# Fitting a minibinder to a Streptomyces L,D-transpeptidase

How can two helices grip a surface that mixes positive charges with greasy patches? This site on a Streptomyces L,D-transpeptidase spreads arginine, lysine, histidine, aromatic and aliphatic side chains across strands and loops. A binder must cover the nonpolar parts while finding partners for the polar groups it buries.

Target sequence: MRRLQQRLGVRPADGRATLRTYRFLVADKIRRDPAQRRACPAKPYRITCVDLTRQILWAQSGRRLVFDPVPVRSGRDGLETRRGWQRIYLRHRHHYSTIYHVPMPYAQFFNGGQALHGTRSDLFRSGSGGCVNLAVNDARRLYDLLQKGDRIYLWGTKPGTGG

Starting binder, 78 residues: HSGLSSSERAQKQAEYEALEREEDELDRRYQALFKIIEEFRKQGGQVPPEKKQKAEQEMKEAFREFEENNEKFNKLLQ

Co-folded model of the target and the binder:
């Protein structure tokens, strides 16, 4: 277990089987196997893909990866993240939410108050208030890749939610 | 869509541009409201509470309008 965790870049590398370890295994499978990405549309433009069932985000142009798969945390039961086609319409590098009373670094809004944004919270516990949380470094890299008007496609159902 | 007449393409382009202008207006309104709320947060209540509350309410409305405008974009671009 510990050697597998080290190969995948999982921290801590303590040999315990965890949701964190499993999620990075899934991200690695999606990266290595194009068939794992077929649920996200292939278009001649960049799409951010959010698999809510597996809690993984990537981006592609056509079938080419332009942002490698990373773990995310989406909305909890009763506050589900919206599915379907979305687009980024508002971006803030240093946003602060007055609704949730938290920093939202690298915020990219796609549906009402729901955004892609960074968090220092544990991505592998519970759920968000509807946003798609990323590790801060992943959110920064995604923010620098995307722009207003970029499309997002979200599908599936986060485990433990009503849909 | 490749099957559209030149008149239909022009109409769709005009609709797209109108949605862009509406989005830019909403963005300007949101940024102005955000500055008010940030000023309150930084100054520890120097902004009158009723002004902060009004700005927060208007931001919620702006998010609704963003969602409506974005749905029009999604329909147009499908």
């Amino acid at each position: 277990m510990r050697r597998l965790q080290q190969r995948l870049g999982v921290r801590p590398a303590d040999g315990r089987a965890t949701l964190r370890t499993y999620r990075f295994l899934v991200a690695d499978k999606i990266r290595r196997d194009p068939a794992q990405r077929r649920a996200c549309p292939a278009k001649p433009y960049r799409i951010t893909c959010v698999d809510l069932t597996r809690q993984i985000l990537w981006a592609q142009s056509g079938r080419r990866l332009v942002f490698d798969p990373v773990p995310v945390r989406s909305g909890r039961d009763g506050l589900e993240t919206r599915r379907g086609w979305q687009r980024i319409y508002l971006r803030h590098r240093h946003h602060y939410s007055t609704i949730y009373h938290v920093p939202m670094p690298y915020a990219q809004f796609f549906n009402g108050g729901q955004a892609l944004h960074g968090t220092r919270s544990d991505l592998f516990r519970s759920g968000s208030g509807g946003c798609v949380n990323l590790a801060v470094n992943d959110a920064r890299r995604l923010y620098d890749l995307l722009q207003k008007g970029d499309r997002i496609y979200l599908w599936g159902t986060k485990p433990g939610t009503g849909g | 869509h490749s099957g559209l007449s030149s008149s239909e393409r022009a109409q769709k382009q005009a609709e797209y541009e109108a949605l862009e202008r509406e989005e830019d207006e909403l963005d300007r309104r949101y940024q102005a409201l955000f500055k008010i709320i940030e000023e309150f947060r930084k100054q520890g209540g120097q902004v009158p509470p009723e002004k902060k509350q009004k700005a927060e309410q208007e931001m919620k409305e702006a998010f609704r309008e963003f969602e409506e405008n974005n749905e029009k974009f999604n329909k147009l671009l499908q």

All structures and binding outcomes here come from a prediction model, and none is measured. Each variant is built on the running best and compared with it. Replacements are always in the binder.

## The first helix and the target's R87

Q: What happens with E23->R and R41->I?

A: The variant is less likely to bind, by the model, and has no reliable pose. In the starting binder, E23 forms a salt bridge with the target's R87, while R41 rests on the target's Y96. Arginine at 23 would put like charges together, though either replacement could be responsible.

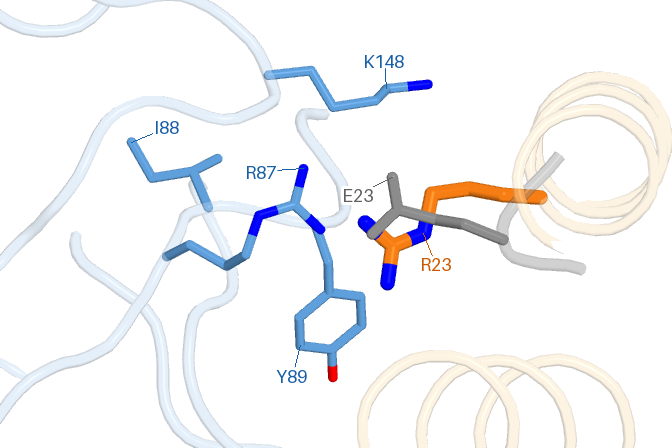
E23->R near target R87, Y89 and K148, with the old side chain gray, the new one orange and target residues blue. In every panel, a dashed line is a polar contact in that particular model; the text goes by what most predictions agree on, which may be fewer bonds.

Q: What about E23->Q with E56->K?

A: The modelled interface deteriorates, and the binder's placement is uncertain. Glutamine keeps glutamate's reach but lacks the charge for a salt bridge, a plausible cost. E56 only grazes the target's T98, so its contacts say little about lysine's effect.

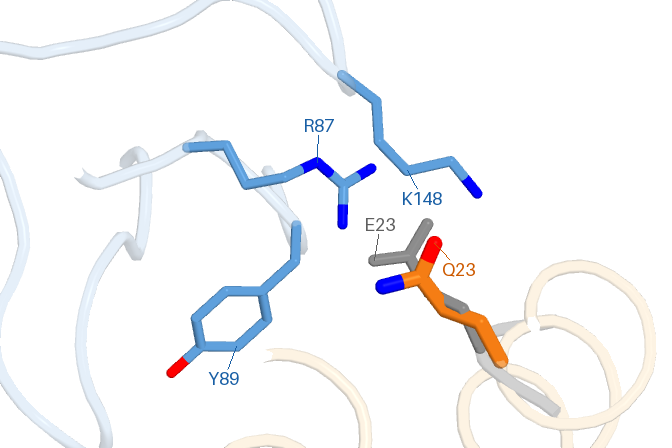
E23->Q, laid onto the earlier pose, near target R87, Y89 and K148.

## Aromatic contacts and their surroundings

Q: How do F63->E and F66->W fare on the second helix?

A: Binding becomes less likely, by the model, which settles on no pose. F63 lies against the target's F109, G112 and G113, and F66 against its Y89. Burying a carboxylate on that nonpolar patch is probably costly, and tryptophan may be too bulky.

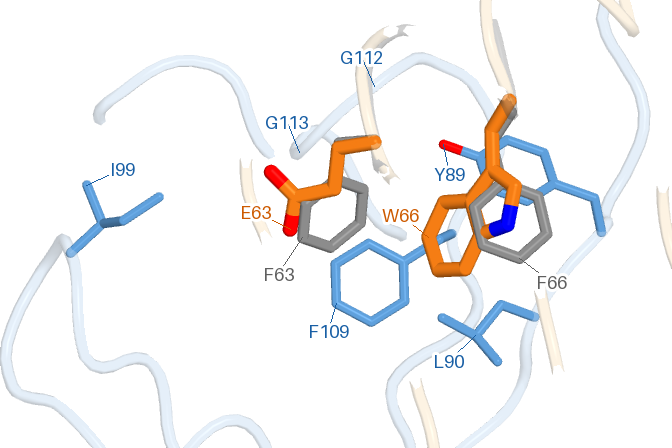
F63->E and F66->W, laid onto the earlier pose, near target Y89, L90 and F109.

Q: What follows from Y30->L, F34->K, E67->D and F73->Y?

A: The modelled interface deteriorates, leaving no dependable pose. Binder Y30 and F34 both cover the target's H92 and H95, so losing both rings may strip that patch. F73 rests on the target's R87 and E67 hardly meets the target, but neither replacement is isolated.

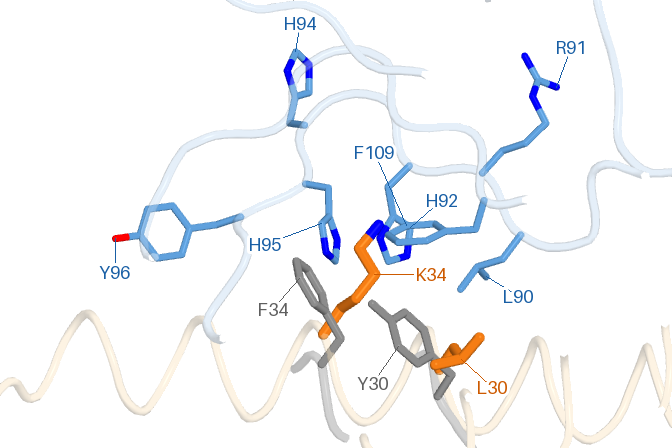
F34->K and Y30->L, laid onto the earlier pose, near target L90, H92 and H95.

Q: What does E67->G do alone?

A: It makes the binder far more likely to bind, by the model, and joins the running best. E67 only brushes the target's R82, N111 and G112, and glycine makes no steady contact. Elsewhere, binder Y30 gains a hydrogen bond to target H92, and binder N70 one to the backbone of target R87. The binder's Q31 leaves H92, and its F63 leaves G112. Removing the side chain perhaps lets the helices seat differently, despite glycine's tendency to loosen a helix.

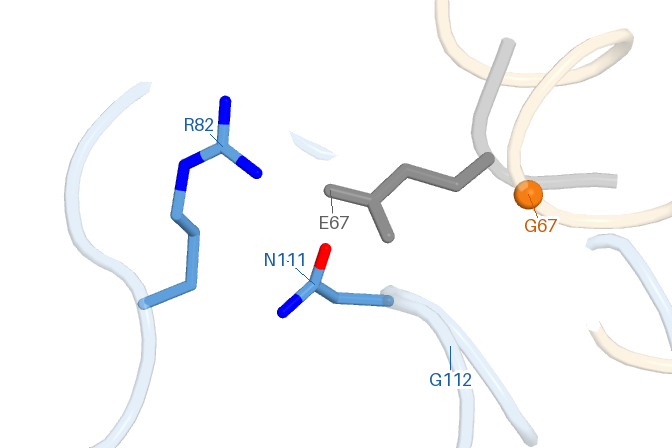
E67->G near target R82, N111 and G112.

Q: How does the model respond to E23->S, Y30->Q, F34->M and E71->L?

A: The modelled interface deteriorates sharply, with no convincing pose. Binder E23 and E71 form salt bridges with the target's R87 and R82, which serine and leucine cannot do. The rings on the target's histidines go too, so several losses may add up.

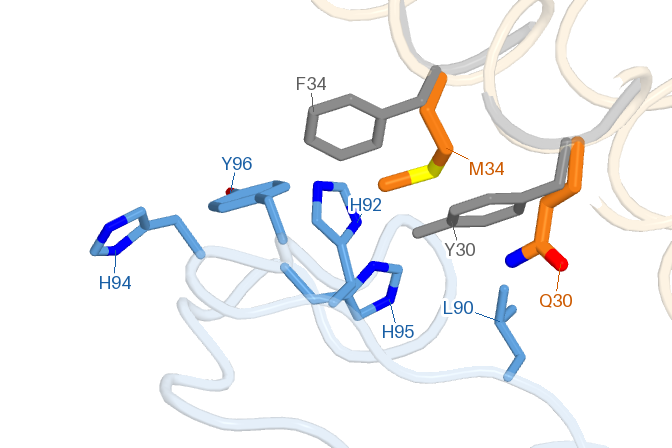
Y30->Q and F34->M, laid onto the earlier pose, near target L90, H92 and H95.

Q: And D27->K with F34->Y?

A: This pair is far less likely to bind, by the model, and its position is unresolved. Binder D27 pairs with the target's K148, so lysine may turn attraction into repulsion. Tyrosine adds a hydroxyl to the ring on the target's H92, with an effect that cannot be separated here.

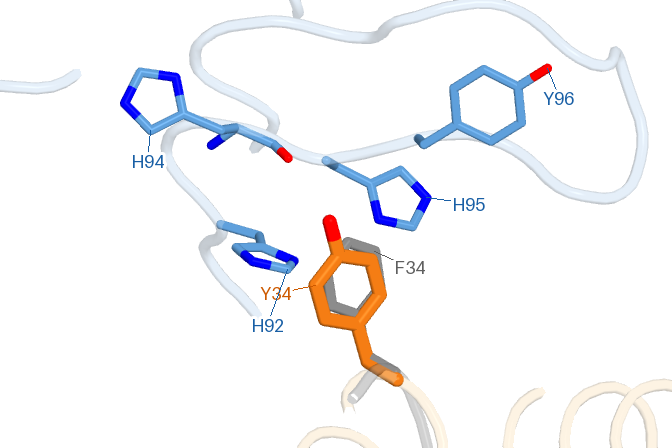
F34->Y, laid onto the earlier pose, near target H92, H95 and Y96.

Q: What does F73->M change?

A: The modelled interface deteriorates. Methionine still lies against the target's R87, but binder N70 loses its hydrogen bond to that residue's backbone. A flat ring may support the arginine and its surroundings better than a flexible chain.

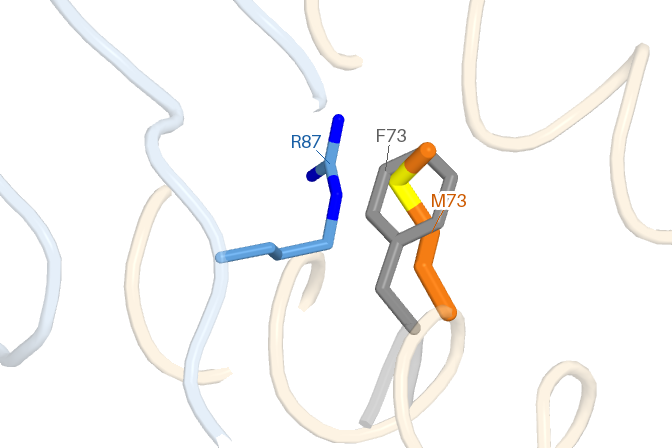
F73->M beside target R87.

Q: What is the effect of Y30->H?

A: By the model, binding becomes much less likely, and no clear pose emerges. Binder Y30 covers the target's L90 and hydrogen bonds to its H92 and H95. Histidine is aromatic too, but probably too short to do both jobs.

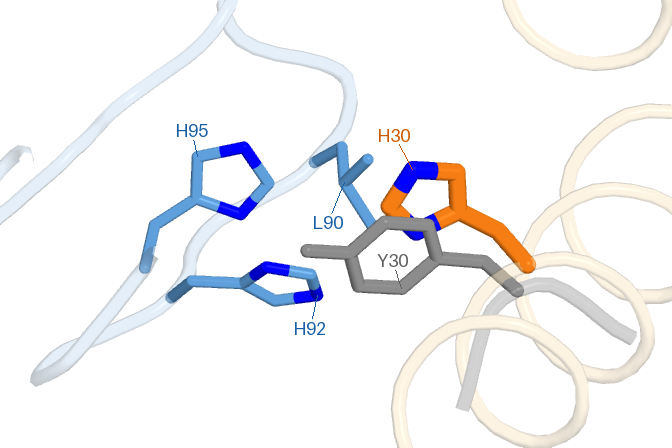
Y30->H near target L90, H92 and H95.

Q: What comes of F34->Y, E56->T, A62->V and N74->V together?

A: The modelled interface improves, and all four enter the running best. Y34 covers the target's H92 and H95 and hydrogen bonds to the backbone of its Y96. T56 reaches the target's T98, V74 settles on its W85 and Q86, and V62 makes no steady contact. The target's K148 switches from binder D27 to E23, while binder K60 and F63 pick up target I99 and G112, respectively. No replacement can claim the gain alone, but tyrosine at 34 is evidently acceptable in this company.

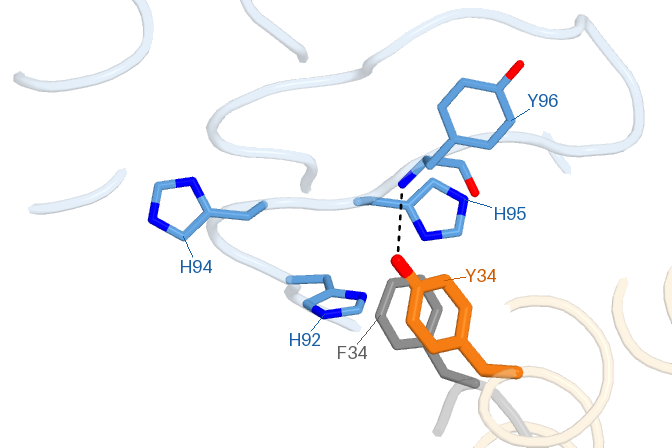
F34->Y near target H92, H95 and Y96.

Q: How do E23->D and F63->M compare?

A: The variant is far less likely to bind, by the model, and lacks a trustworthy pose. Binder E23 now bridges the target's R87 and K148, and aspartate may fall short of them. Methionine may fit less well than F63 among the target's L90, I99, F109, G112 and G113.

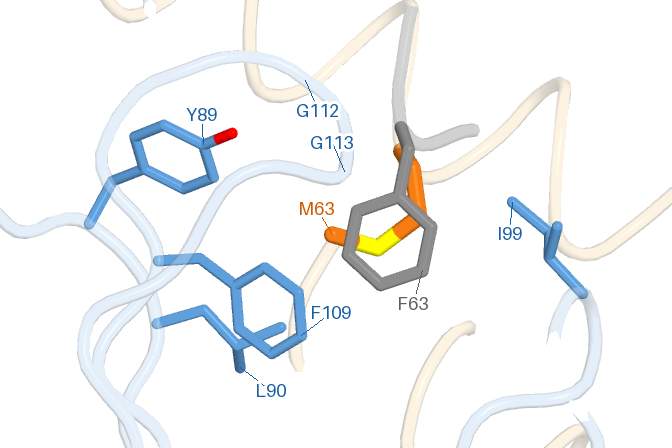
F63->M near target L90, I99, F109, G112 and G113.

Q: What about Y34->F, I37->L, F66->I and E71->D?

A: A steep deterioration of the modelled interface follows, with the pose in doubt. Phenylalanine cannot make Y34's hydrogen bond, and leucine reshapes the contact with the target's T98. Isoleucine removes a ring from the target's Y89 and L90, and aspartate shortens the reach to its R82. Any of these could contribute.

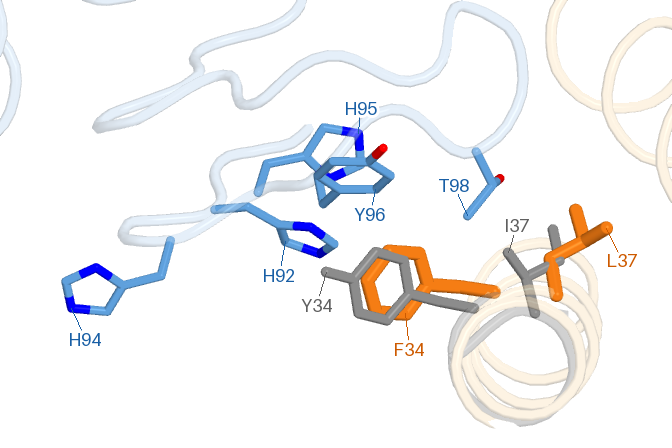
Y34->F and I37->L near target H92, H95, Y96 and T98.

## Polar partners along the site

Q: What happens with Y30->M and N70->D?

A: The model finds binding far less likely and cannot place the binder securely. Binder N70 hydrogen bonds to the target's R87 and to the backbones of R87 and F110. Aspartate cannot donate as the amide does, which may outweigh any attraction to arginine. Methionine also gives up Y30's hydrogen bonds.

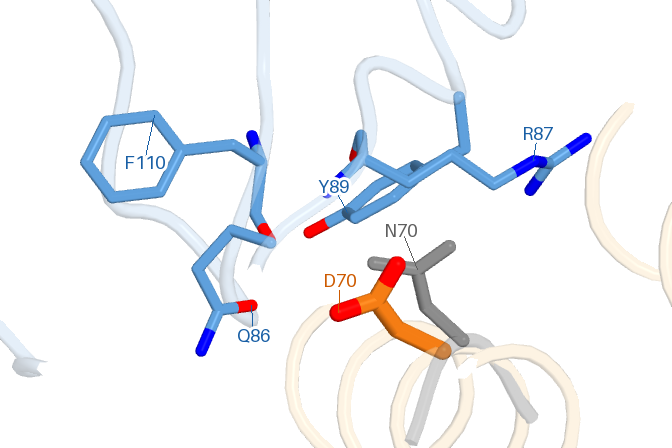
N70->D, laid onto the earlier pose, near target R87, Y89 and F110.

Q: Where do I37->E and Q46->K lead?

A: The variant is more likely to bind, by the model, so both carry forward. Like isoleucine, E37 lies against the target's T98, but it adds a hydrogen bond. Binder T56 also gains a hydrogen bond to T98 and contact with the target's I99. Loop position 46 makes no steady contact before or after, which suggests, without proving, that E37 matters more.

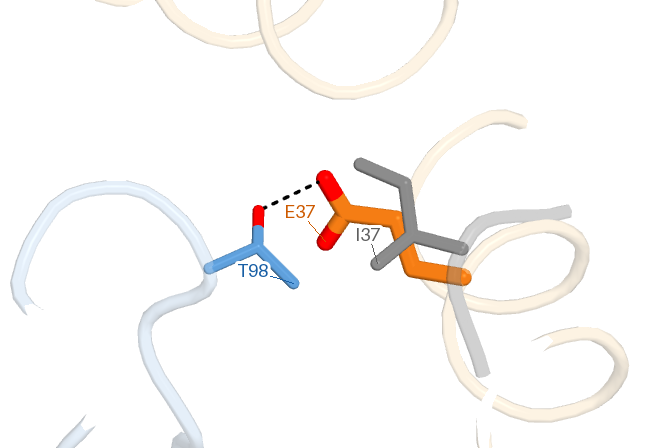
I37->E beside target T98.

Q: What do D27->K and R64->K do?

A: The modelled interface holds about level, and the running best stands. D27 now only skims the target's L90 and K148, and lysine just grazes L90, while binder D24 gains a salt bridge to K148. Neither residue at 64 makes steady contact. D27->K may be tolerated this time because K148 has other partners.

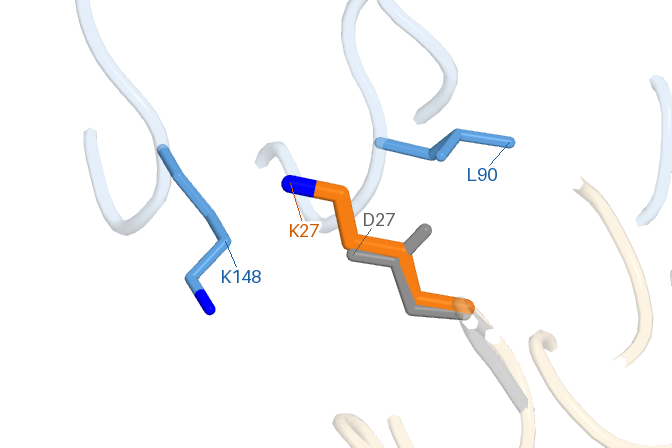
D27->K near target L90 and K148.

Q: How does Y30->N fare?

A: The modelled interface deteriorates greatly, and the pose becomes unreliable. Asparagine can hydrogen bond, but probably cannot cover the target's L90 and reach its H92 and H95 as tyrosine does.

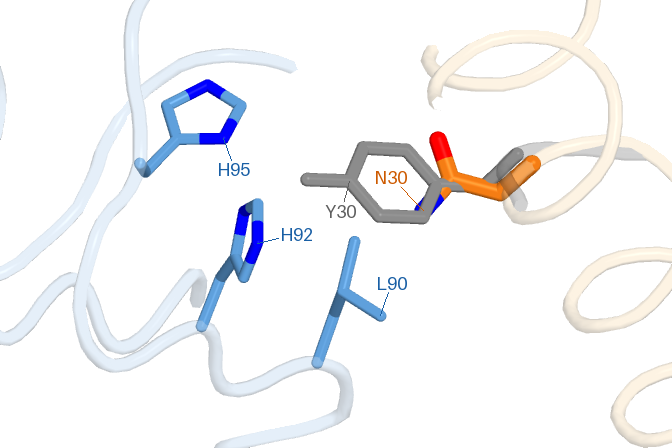
Y30->N near target L90, H92 and H95.

## The whole interface

The best design carries F34->Y, I37->E, Q46->K, E56->T, A62->V, E67->G and N74->V. By the model, it is far more likely to bind than the start, and its interface is predicted with confidence.

Final binder: HSGLSSSERAQKQAEYEALEREEDELDRRYQALYKIEEEFRKQGGKVPPEKKQKATQEMKEVFREFGENNEKFVKLLQ

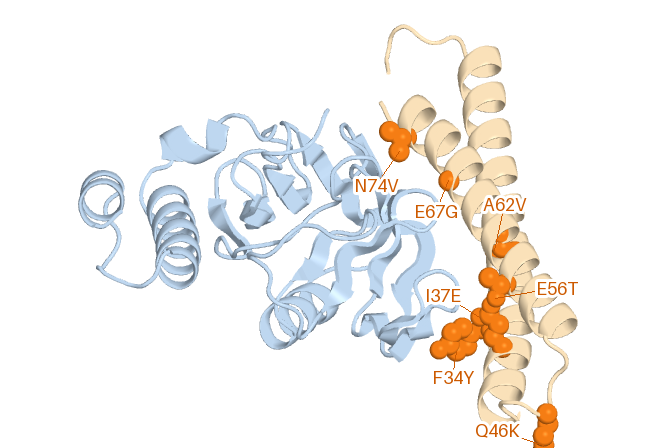
The final complex, with the target pale blue, the binder pale orange and side chains that differ from the start as orange spheres.

The predictions favor tyrosine at binder position 30, against the target's L90, H92 and H95, phenylalanine at 73 on its R87, and glycine over glutamate at 67. Single replacements support these three choices.

Evidence from combined replacements is less certain. It favors E23 for the target's R87 and K148, E71 for its R82, and an amide at 70 for its backbone. It also favors F63 and F66 on the nonpolar patch around target Y89, L90 and F109, Y34 by the histidines, V74 on target W85, and hydrogen-bonding side chains at 37 and 56 around target T98.

The predictions argue against smaller side chains at 30, a flexible chain at 73 and, more tentatively, neutralizing, reversing or shortening the acid at 23 or placing a charge at 63.